Interviewer: A phenylalanine on one of the target's helices meets several side chains of the starting nanobody. The target is an archaeal protein containing a type IV restriction endonuclease Mrr domain.

Target sequence: MVKLRNMKRDPALMAENVLKGVELEDRIASVARENGFIVKVRWWNVDVVLIRGDTGFVVECKNYELSKGEQRKAIRQLRKNFERMLPMLCEKFNVKQKNVVPVLVANGFSYNSKYVLQFKPEEFINFLKSLGEKVF

Starting nanobody: EVQLVESGGGLVQPGGSLRLSCAASGRTSNIQLGGWFRQAPGQEREFVALIFLINDSTDYSDSAKGRFTISRDNAKNTVYLQMNSLKPEDTGVYFCAALVAGRPSEFYWGQGTQVTVSS

Predicted structure:
Amino acid sequence: MVKLRNMKRDPALMAENVLKGVELEDRIASVARENGFIVKVRWWNVDVVLIRGDTGFVVECKNYELSKGEQRKAIRQLRKNFERMLPMLCEKFNVKQKNVVPVLVANGFSYNSKYVLQFKPEEFINFLKSLGEKVF
Amino acid sequence: EVQLVESGGGLVQPGGSLRLSCAASGRTSNIQLGGWFRQAPGQEREFVALIFLINDSTDYSDSAKGRFTISRDNAKNTVYLQMNSLKPEDTGVYFCAALVAGRPSEFYWGQGTQVTVSS
Repeated sequence: MVKLRNMKRDPALMAENVLKGVELEDRIASVARENGFIVKVRWWNVDVVLIRGDTGFVVECKNYELSKGEQRKAIRQLRKNFERMLPMLCEKFNVKQKNVVPVLVANGFSYNSKYVLQFKPEEFINFLKSLGEKVF
Repeated sequence: EVQLVESGGGLVQPGGSLRLSCAASGRTSNIQLGGWFRQAPGQEREFVALIFLINDSTDYSDSAKGRFTISRDNAKNTVYLQMNSLKPEDTGVYFCAALVAGRPSEFYWGQGTQVTVSS
């Protein structure tokens, strides 16, 4: 049995992980649009931005289970992106600054954060559906 | 395990006000958001309001915006819905909801409180 000694540097595995990340973002975007959200994907280095009324969601997607260190890094990245994008959301979409919610979507978590909401992919999709208003 | 108990429902005339309360007990430290949904007879349960406990962001349905205000008292583990300018169309059972972080994250629901708006 051959072990991959450095899977982080395997080009085929890296390409597969990128594709899985894009599929998750696009899946979330599709569901959100069906449920009445305005959606931006891969916008200003943010994976997904969701807008409804004067409320915004800034979403970071990791299509793998996060170790403690990976989760800490992802949350730091999300908070930095959140702060950078906040003026744009308020100006362009009439979102209120206090009504922007940072969200981390990943296949698993090592701890519960007090700084961001955390969801597995299907949990977040079901959450978006629960907020949806039927559009005719 | 989280238990949610709603209170404050009742009968009120059109134009009146009610304040609903949702008290949470049990393992409340992992609650990420609280909210209110409602269901009228013969209708699907519909979203009314959310409050996100990480930063007090709020979100309202179109029917609630401008008339209803969601808030919380963290010391009492309680979420409130102040309902003003009530209309007969607001009649229904109001359910408190909480999203609790975990593996998996789960929604918990109260048993509901009746709100009736009638002359």

How should we read what follows?

Designer: Structures and outcomes alike are computed, not measured. That residue is the target's Phe127, and all mutations are in the nanobody, which is numbered sequentially.

Interviewer: The first trial is Phe52Leu+Asp59Ala, in CDR2.

Designer: Phe52 packs against the target's Phe57, Val101, Leu117 and Phe127, while Asp59 touches target Thr55 and forms a salt bridge with target Arg52. Predicted binding is reduced. The pose changes, with Leu52 only grazing the target and Ala59 meeting Phe127. Losing the ring, the charge or both could explain it.

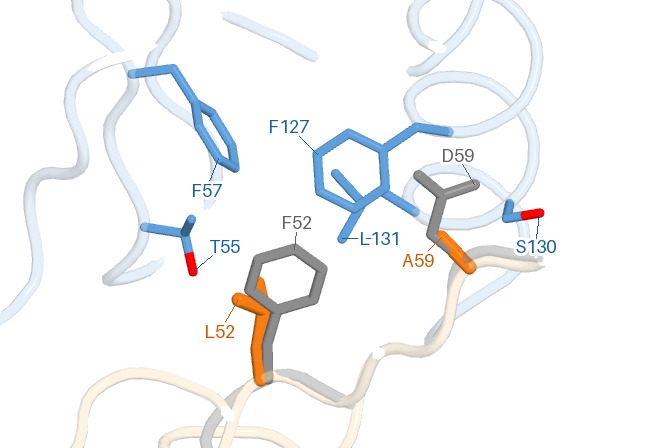
Phe52Leu+Asp59Ala near target Phe57 and Phe127, with the old binder laid onto the new pose, old side chains gray, new ones orange and target residues blue. Here and below, any dashes link polar atoms that lie close in one sampled model; the text follows the consensus of the predictions, so the two can differ.

Interviewer: What about Asn55Leu+Ser57Ile?

Designer: Both original residues hydrogen-bond to the backbone of target Val100. Ser57 also bonds to the target's Lys98 backbone and touches its Asn99. The pair ranks far lower, with no reliable pose. Neither new side chain can hydrogen-bond, and isoleucine may crowd the target backbone.

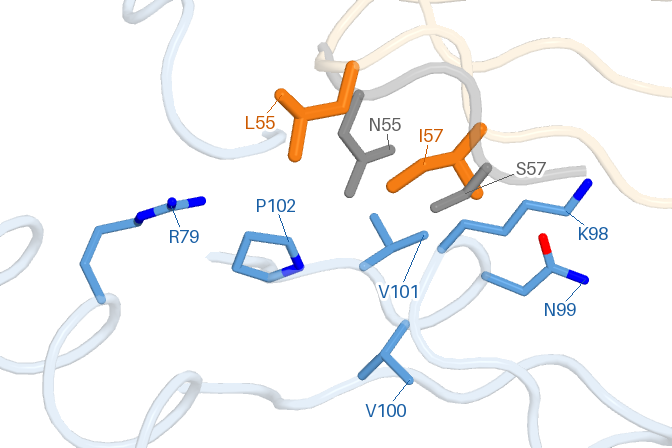
Asn55Leu+Ser57Ile beside target Lys98, Asn99 and Val100.

Interviewer: And Gln32Ser+Ser57Asp?

Designer: Gln32, in CDR1, rests on target Leu117, and Ser57 has those backbone bonds. This is predicted to be very harmful, and the placement becomes uncertain. Serine may fall short of Leu117, while aspartate would be a poor partner for backbone carbonyls.

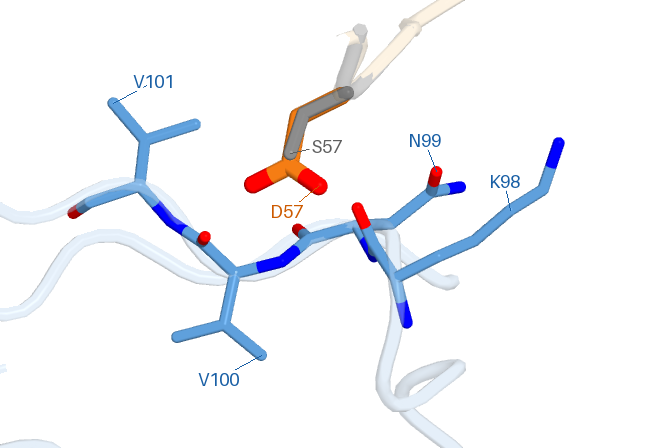
Ser57Asp laid onto the earlier pose, near target Lys98 and Val100.

Interviewer: How does Ile54Trp+Gly102Asn fare?

Designer: Ile54 nestles against target Pro102, Val116 and Leu117, and Gly102, in CDR3, brushes target Asn112. The calculation strongly disfavors the pair and finds no convincing complex. Tryptophan may be too large, or the loop may need glycine's flexibility.

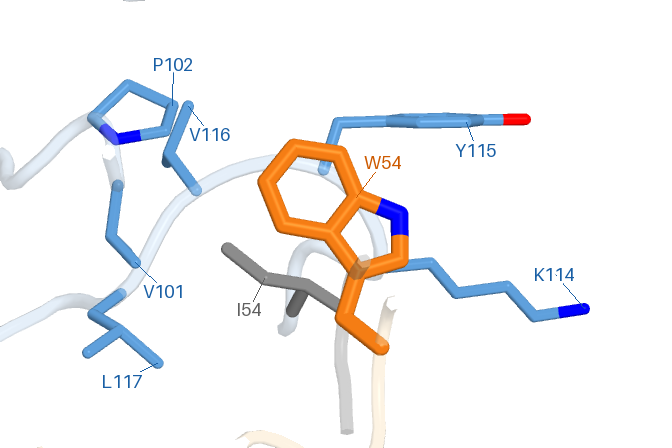
Ile54Trp beside target Pro102, Val116 and Leu117.

Interviewer: And Ile54Ser+Ala101Pro?

Designer: Ile54 covers that same patch, and Ala101 touches target Asn112. Predicted binding is greatly reduced, without a dependable pose. Serine probably covers a nonpolar surface poorly, and proline could distort CDR3.

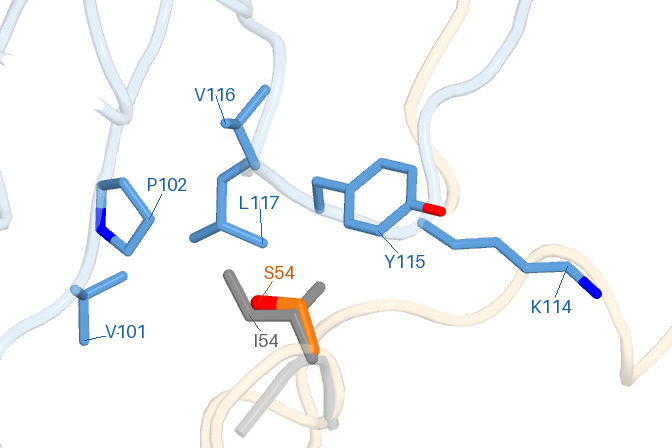
Ile54Ser laid onto the earlier pose, near target Pro102, Val116 and Leu117.

Interviewer: What happens with Leu33Phe+Asp59Glu?

Designer: Leu33 lies against target Phe127, and Asp59 pairs with target Arg52. The change is expected to hurt badly, and no clear binding mode emerges. The charge is preserved, but both side chains grow, so fit may be the problem.

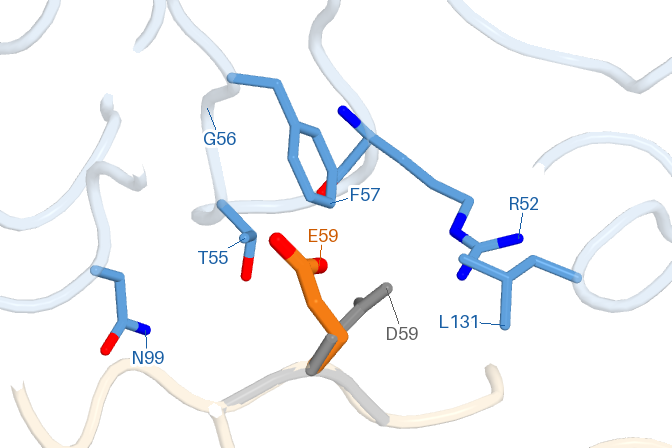
Asp59Glu laid onto the earlier pose, near target Arg52 and Thr55.

Interviewer: Next comes Ser57Asn+Leu99Phe.

Designer: Ser57 bonds to the target backbone, and Leu99, in CDR3, contacts target Phe119. This ranks much lower, with the pose unresolved. Asparagine can still donate hydrogen bonds, so I suspect added bulk at one position or both.

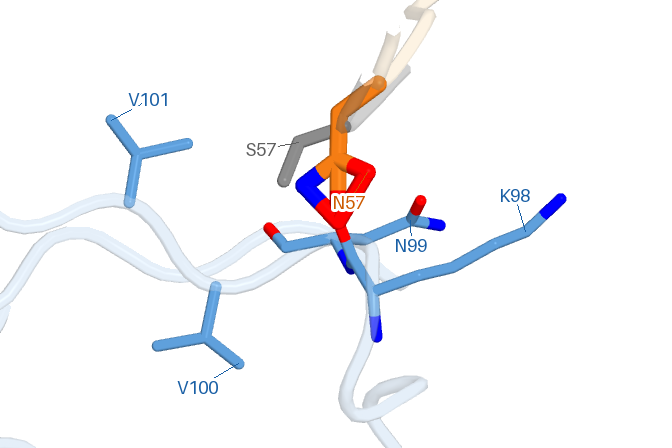
Ser57Asn beside target Lys98, Asn99 and Val100.

Interviewer: What about Leu50Ile+Phe52Tyr?

Designer: Leu50 touches target Phe127 and Leu131, and Phe52 sits among its four hydrophobic partners. Predicted binding is improved, and this becomes the parent sequence. Ile50 keeps only Phe127, while Tyr52 retains all four partners. Keeping the ring probably preserves the packing, but the contacts do not explain the gain.

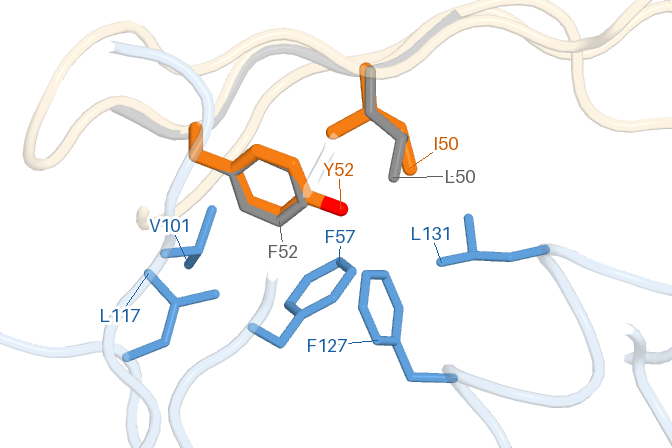
Leu50Ile+Phe52Tyr among target Phe57, Val101, Leu117, Phe127 and Leu131.

Interviewer: From there, Tyr52Ile+Ile54Val?

Designer: Tyr52 occupies that hydrophobic cluster, and Ile54 now touches target Tyr115 as well as its earlier partners. The pair is strongly disfavored by the calculation, which gives no trustworthy pose. Isoleucine may be unable to span the surface that a ring covers, though position 54 also shrinks.

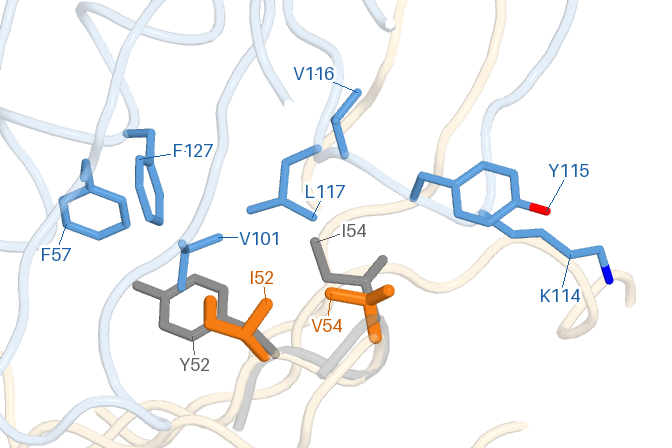
Tyr52Ile+Ile54Val near target Phe57, Val101, Leu117 and Phe127.

Interviewer: And Tyr52Phe+Ala101Leu?

Designer: Tyr52 has its four partners, and Ala101 sits against target Asn112. This is predicted to be very harmful, leaving the complex ill-defined. Phenylalanine packs at 52 in the starting design, so crowding by Leu101 seems likelier, but the trial does not separate them.

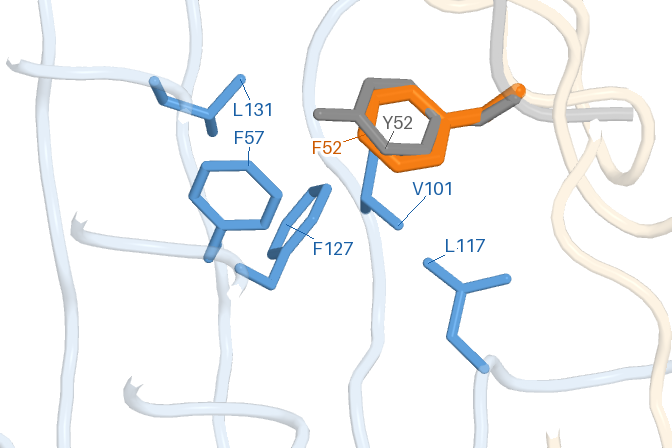
Tyr52Phe among target Phe57, Val101, Leu117 and Phe127.

Interviewer: How about Gln32His+Phe107Val?

Designer: Gln32 touches target Leu117 and, in this parent sequence, bonds to the backbone of target Gln118. Phe107, in CDR3, meets target Phe127. Predicted binding is sharply reduced, and no placement is convincing. Histidine may miss the bond, and valine gives up an aromatic contact.

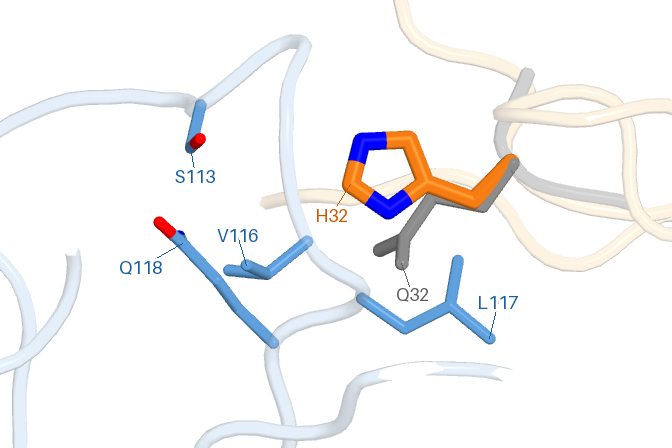
Gln32His near target Leu117 and Gln118.

Interviewer: What does Leu53Tyr+Ser57Ala do?

Designer: Leu53 has no consistent target contact, while Ser57 bonds to target Lys98 and Val100 and touches Asn99. The pair is expected to help and is carried forward. Tyr53 makes no lasting contact either, and Ala57 keeps only Asn99. Serine's bonds therefore look dispensable. Since isoleucine, aspartate and asparagine all appear in disfavored pairs, small size may matter more here. The source of the gain is unclear.

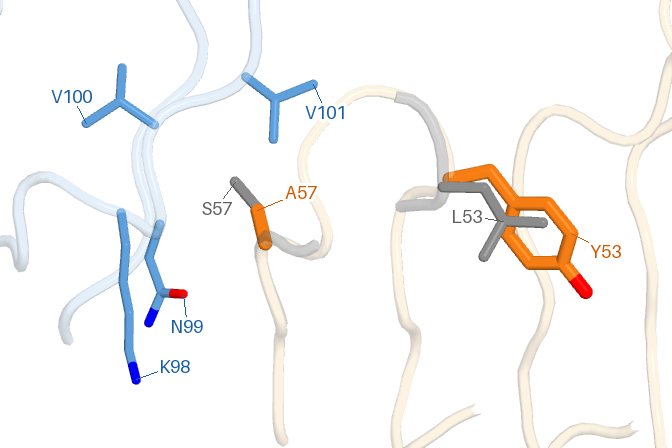
Leu53Tyr+Ser57Ala, with target Lys98, Asn99 and Val100.

Interviewer: And Ile54Val+Pro104Thr?

Designer: Ile54 contacts target Pro102, Tyr115, Val116 and Leu117, and Pro104 grazes target Glu123. This ranks higher and becomes the parent sequence. Val54 keeps the same partners, Thr104 lightly touches target Lys120 and Glu123, and the backbone of nanobody Tyr60 gains a hydrogen bond to target Arg52. The binder may settle more closely, through either mutation. Valine's fit here also points to Tyr52Ile as the trouble in the earlier pair.

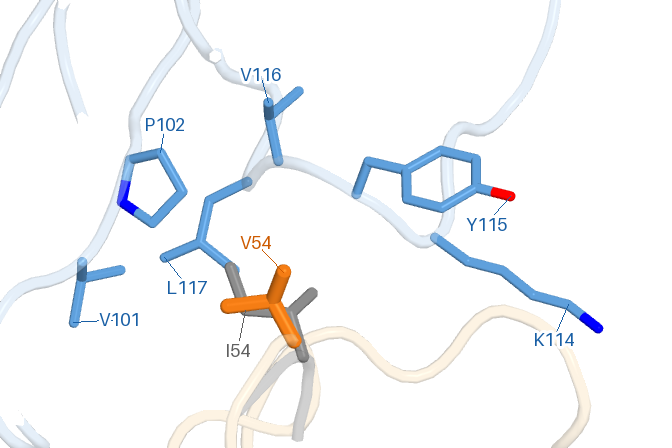
Ile54Val beside target Pro102, Tyr115, Val116 and Leu117.

Interviewer: What about Ile50Val+Tyr52Thr?

Designer: Both original residues press on target Phe127, and Tyr52 also reaches target Phe57, Val101 and Leu117. The calculation disfavors this heavily. Val50 touches target Leu131 instead, and Thr52 keeps only Val101 and Leu117. Nanobody Leu33 picks up Leu117, and its Asp62 escapes the like charge of target Glu133, but the Tyr60 bond disappears. The smaller side chains probably leave the hydrophobic cluster underfilled.

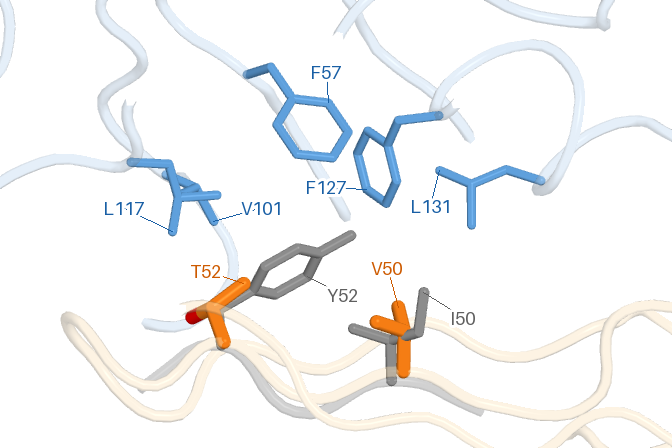
Ile50Val+Tyr52Thr near target Phe57, Val101, Leu117, Phe127 and Leu131.

Interviewer: And Gly102Pro+Phe107Leu?

Designer: Gly102 skims target Asn112, and Phe107 packs against target Phe127. The pair is predicted to be harmful. Pro102 contacts target Phe109, Asn112 and Gln118, but Leu107 has no stable partner. Nanobody Ser105 loses its hydrogen bonds to target Gln118 and Glu123, though it packs against the latter. The new packing apparently does not repay these losses.

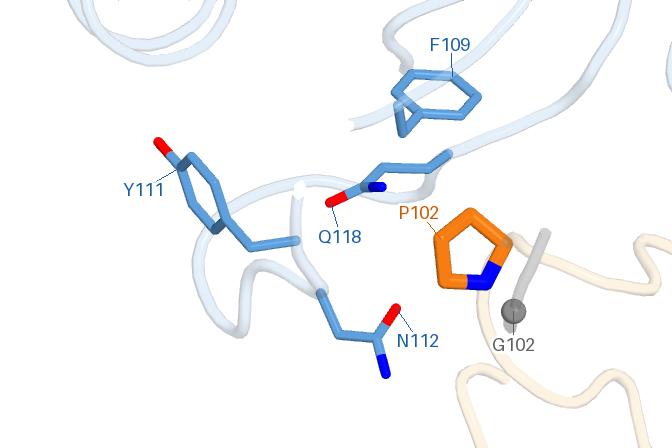
Gly102Pro near target Phe109, Asn112 and Gln118.

Interviewer: Which design is best overall?

Designer: The one carrying Leu50Ile+Phe52Tyr+Leu53Tyr+Ile54Val+Ser57Ala+Pro104Thr. It ranks far higher than the start, with a confidently predicted interface.

Final nanobody: EVQLVESGGGLVQPGGSLRLSCAASGRTSNIQLGGWFRQAPGQEREFVAIIYYVNDATDYSDSAKGRFTISRDNAKNTVYLQMNSLKPEDTGVYFCAALVAGRTSEFYWGQGTQVTVSS

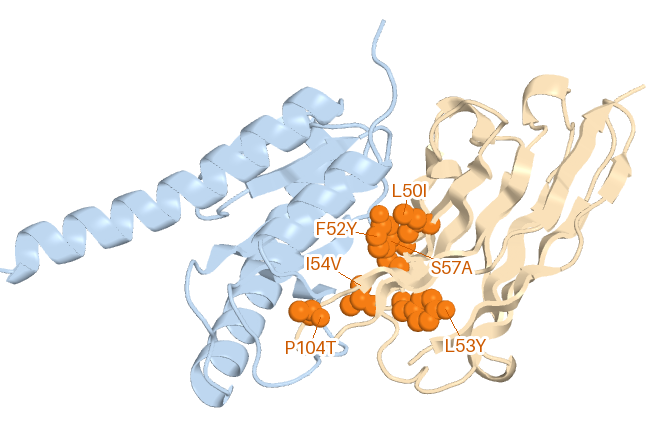
The final complex, with the target pale blue, the binder pale orange and side chains that differ from the start as orange spheres.

Interviewer: So what does this target want from a binder?

Designer: The predictions favor an aromatic ring at nanobody position 52, spanning target Phe57, Val101, Leu117 and Phe127, with the binder's Leu33, Ile50 and Phe107 also gathered around Phe127. They favor valine or isoleucine at 54 and small residues at 57 and 101.

Around that core, the best model keeps backbone hydrogen bonds through nanobody Thr58 and Tyr60, and its Gln32, Asn55 and Ser105 bond to the target backbone. Its Asp59 and Lys65 form salt bridges with target Arg52 and Asp54.

The predictions argue against removing the rings at 52 or 107, putting tryptophan or serine at 54, and enlarging 57 or 101. Every trial changes two residues, so each of these preferences remains an inference.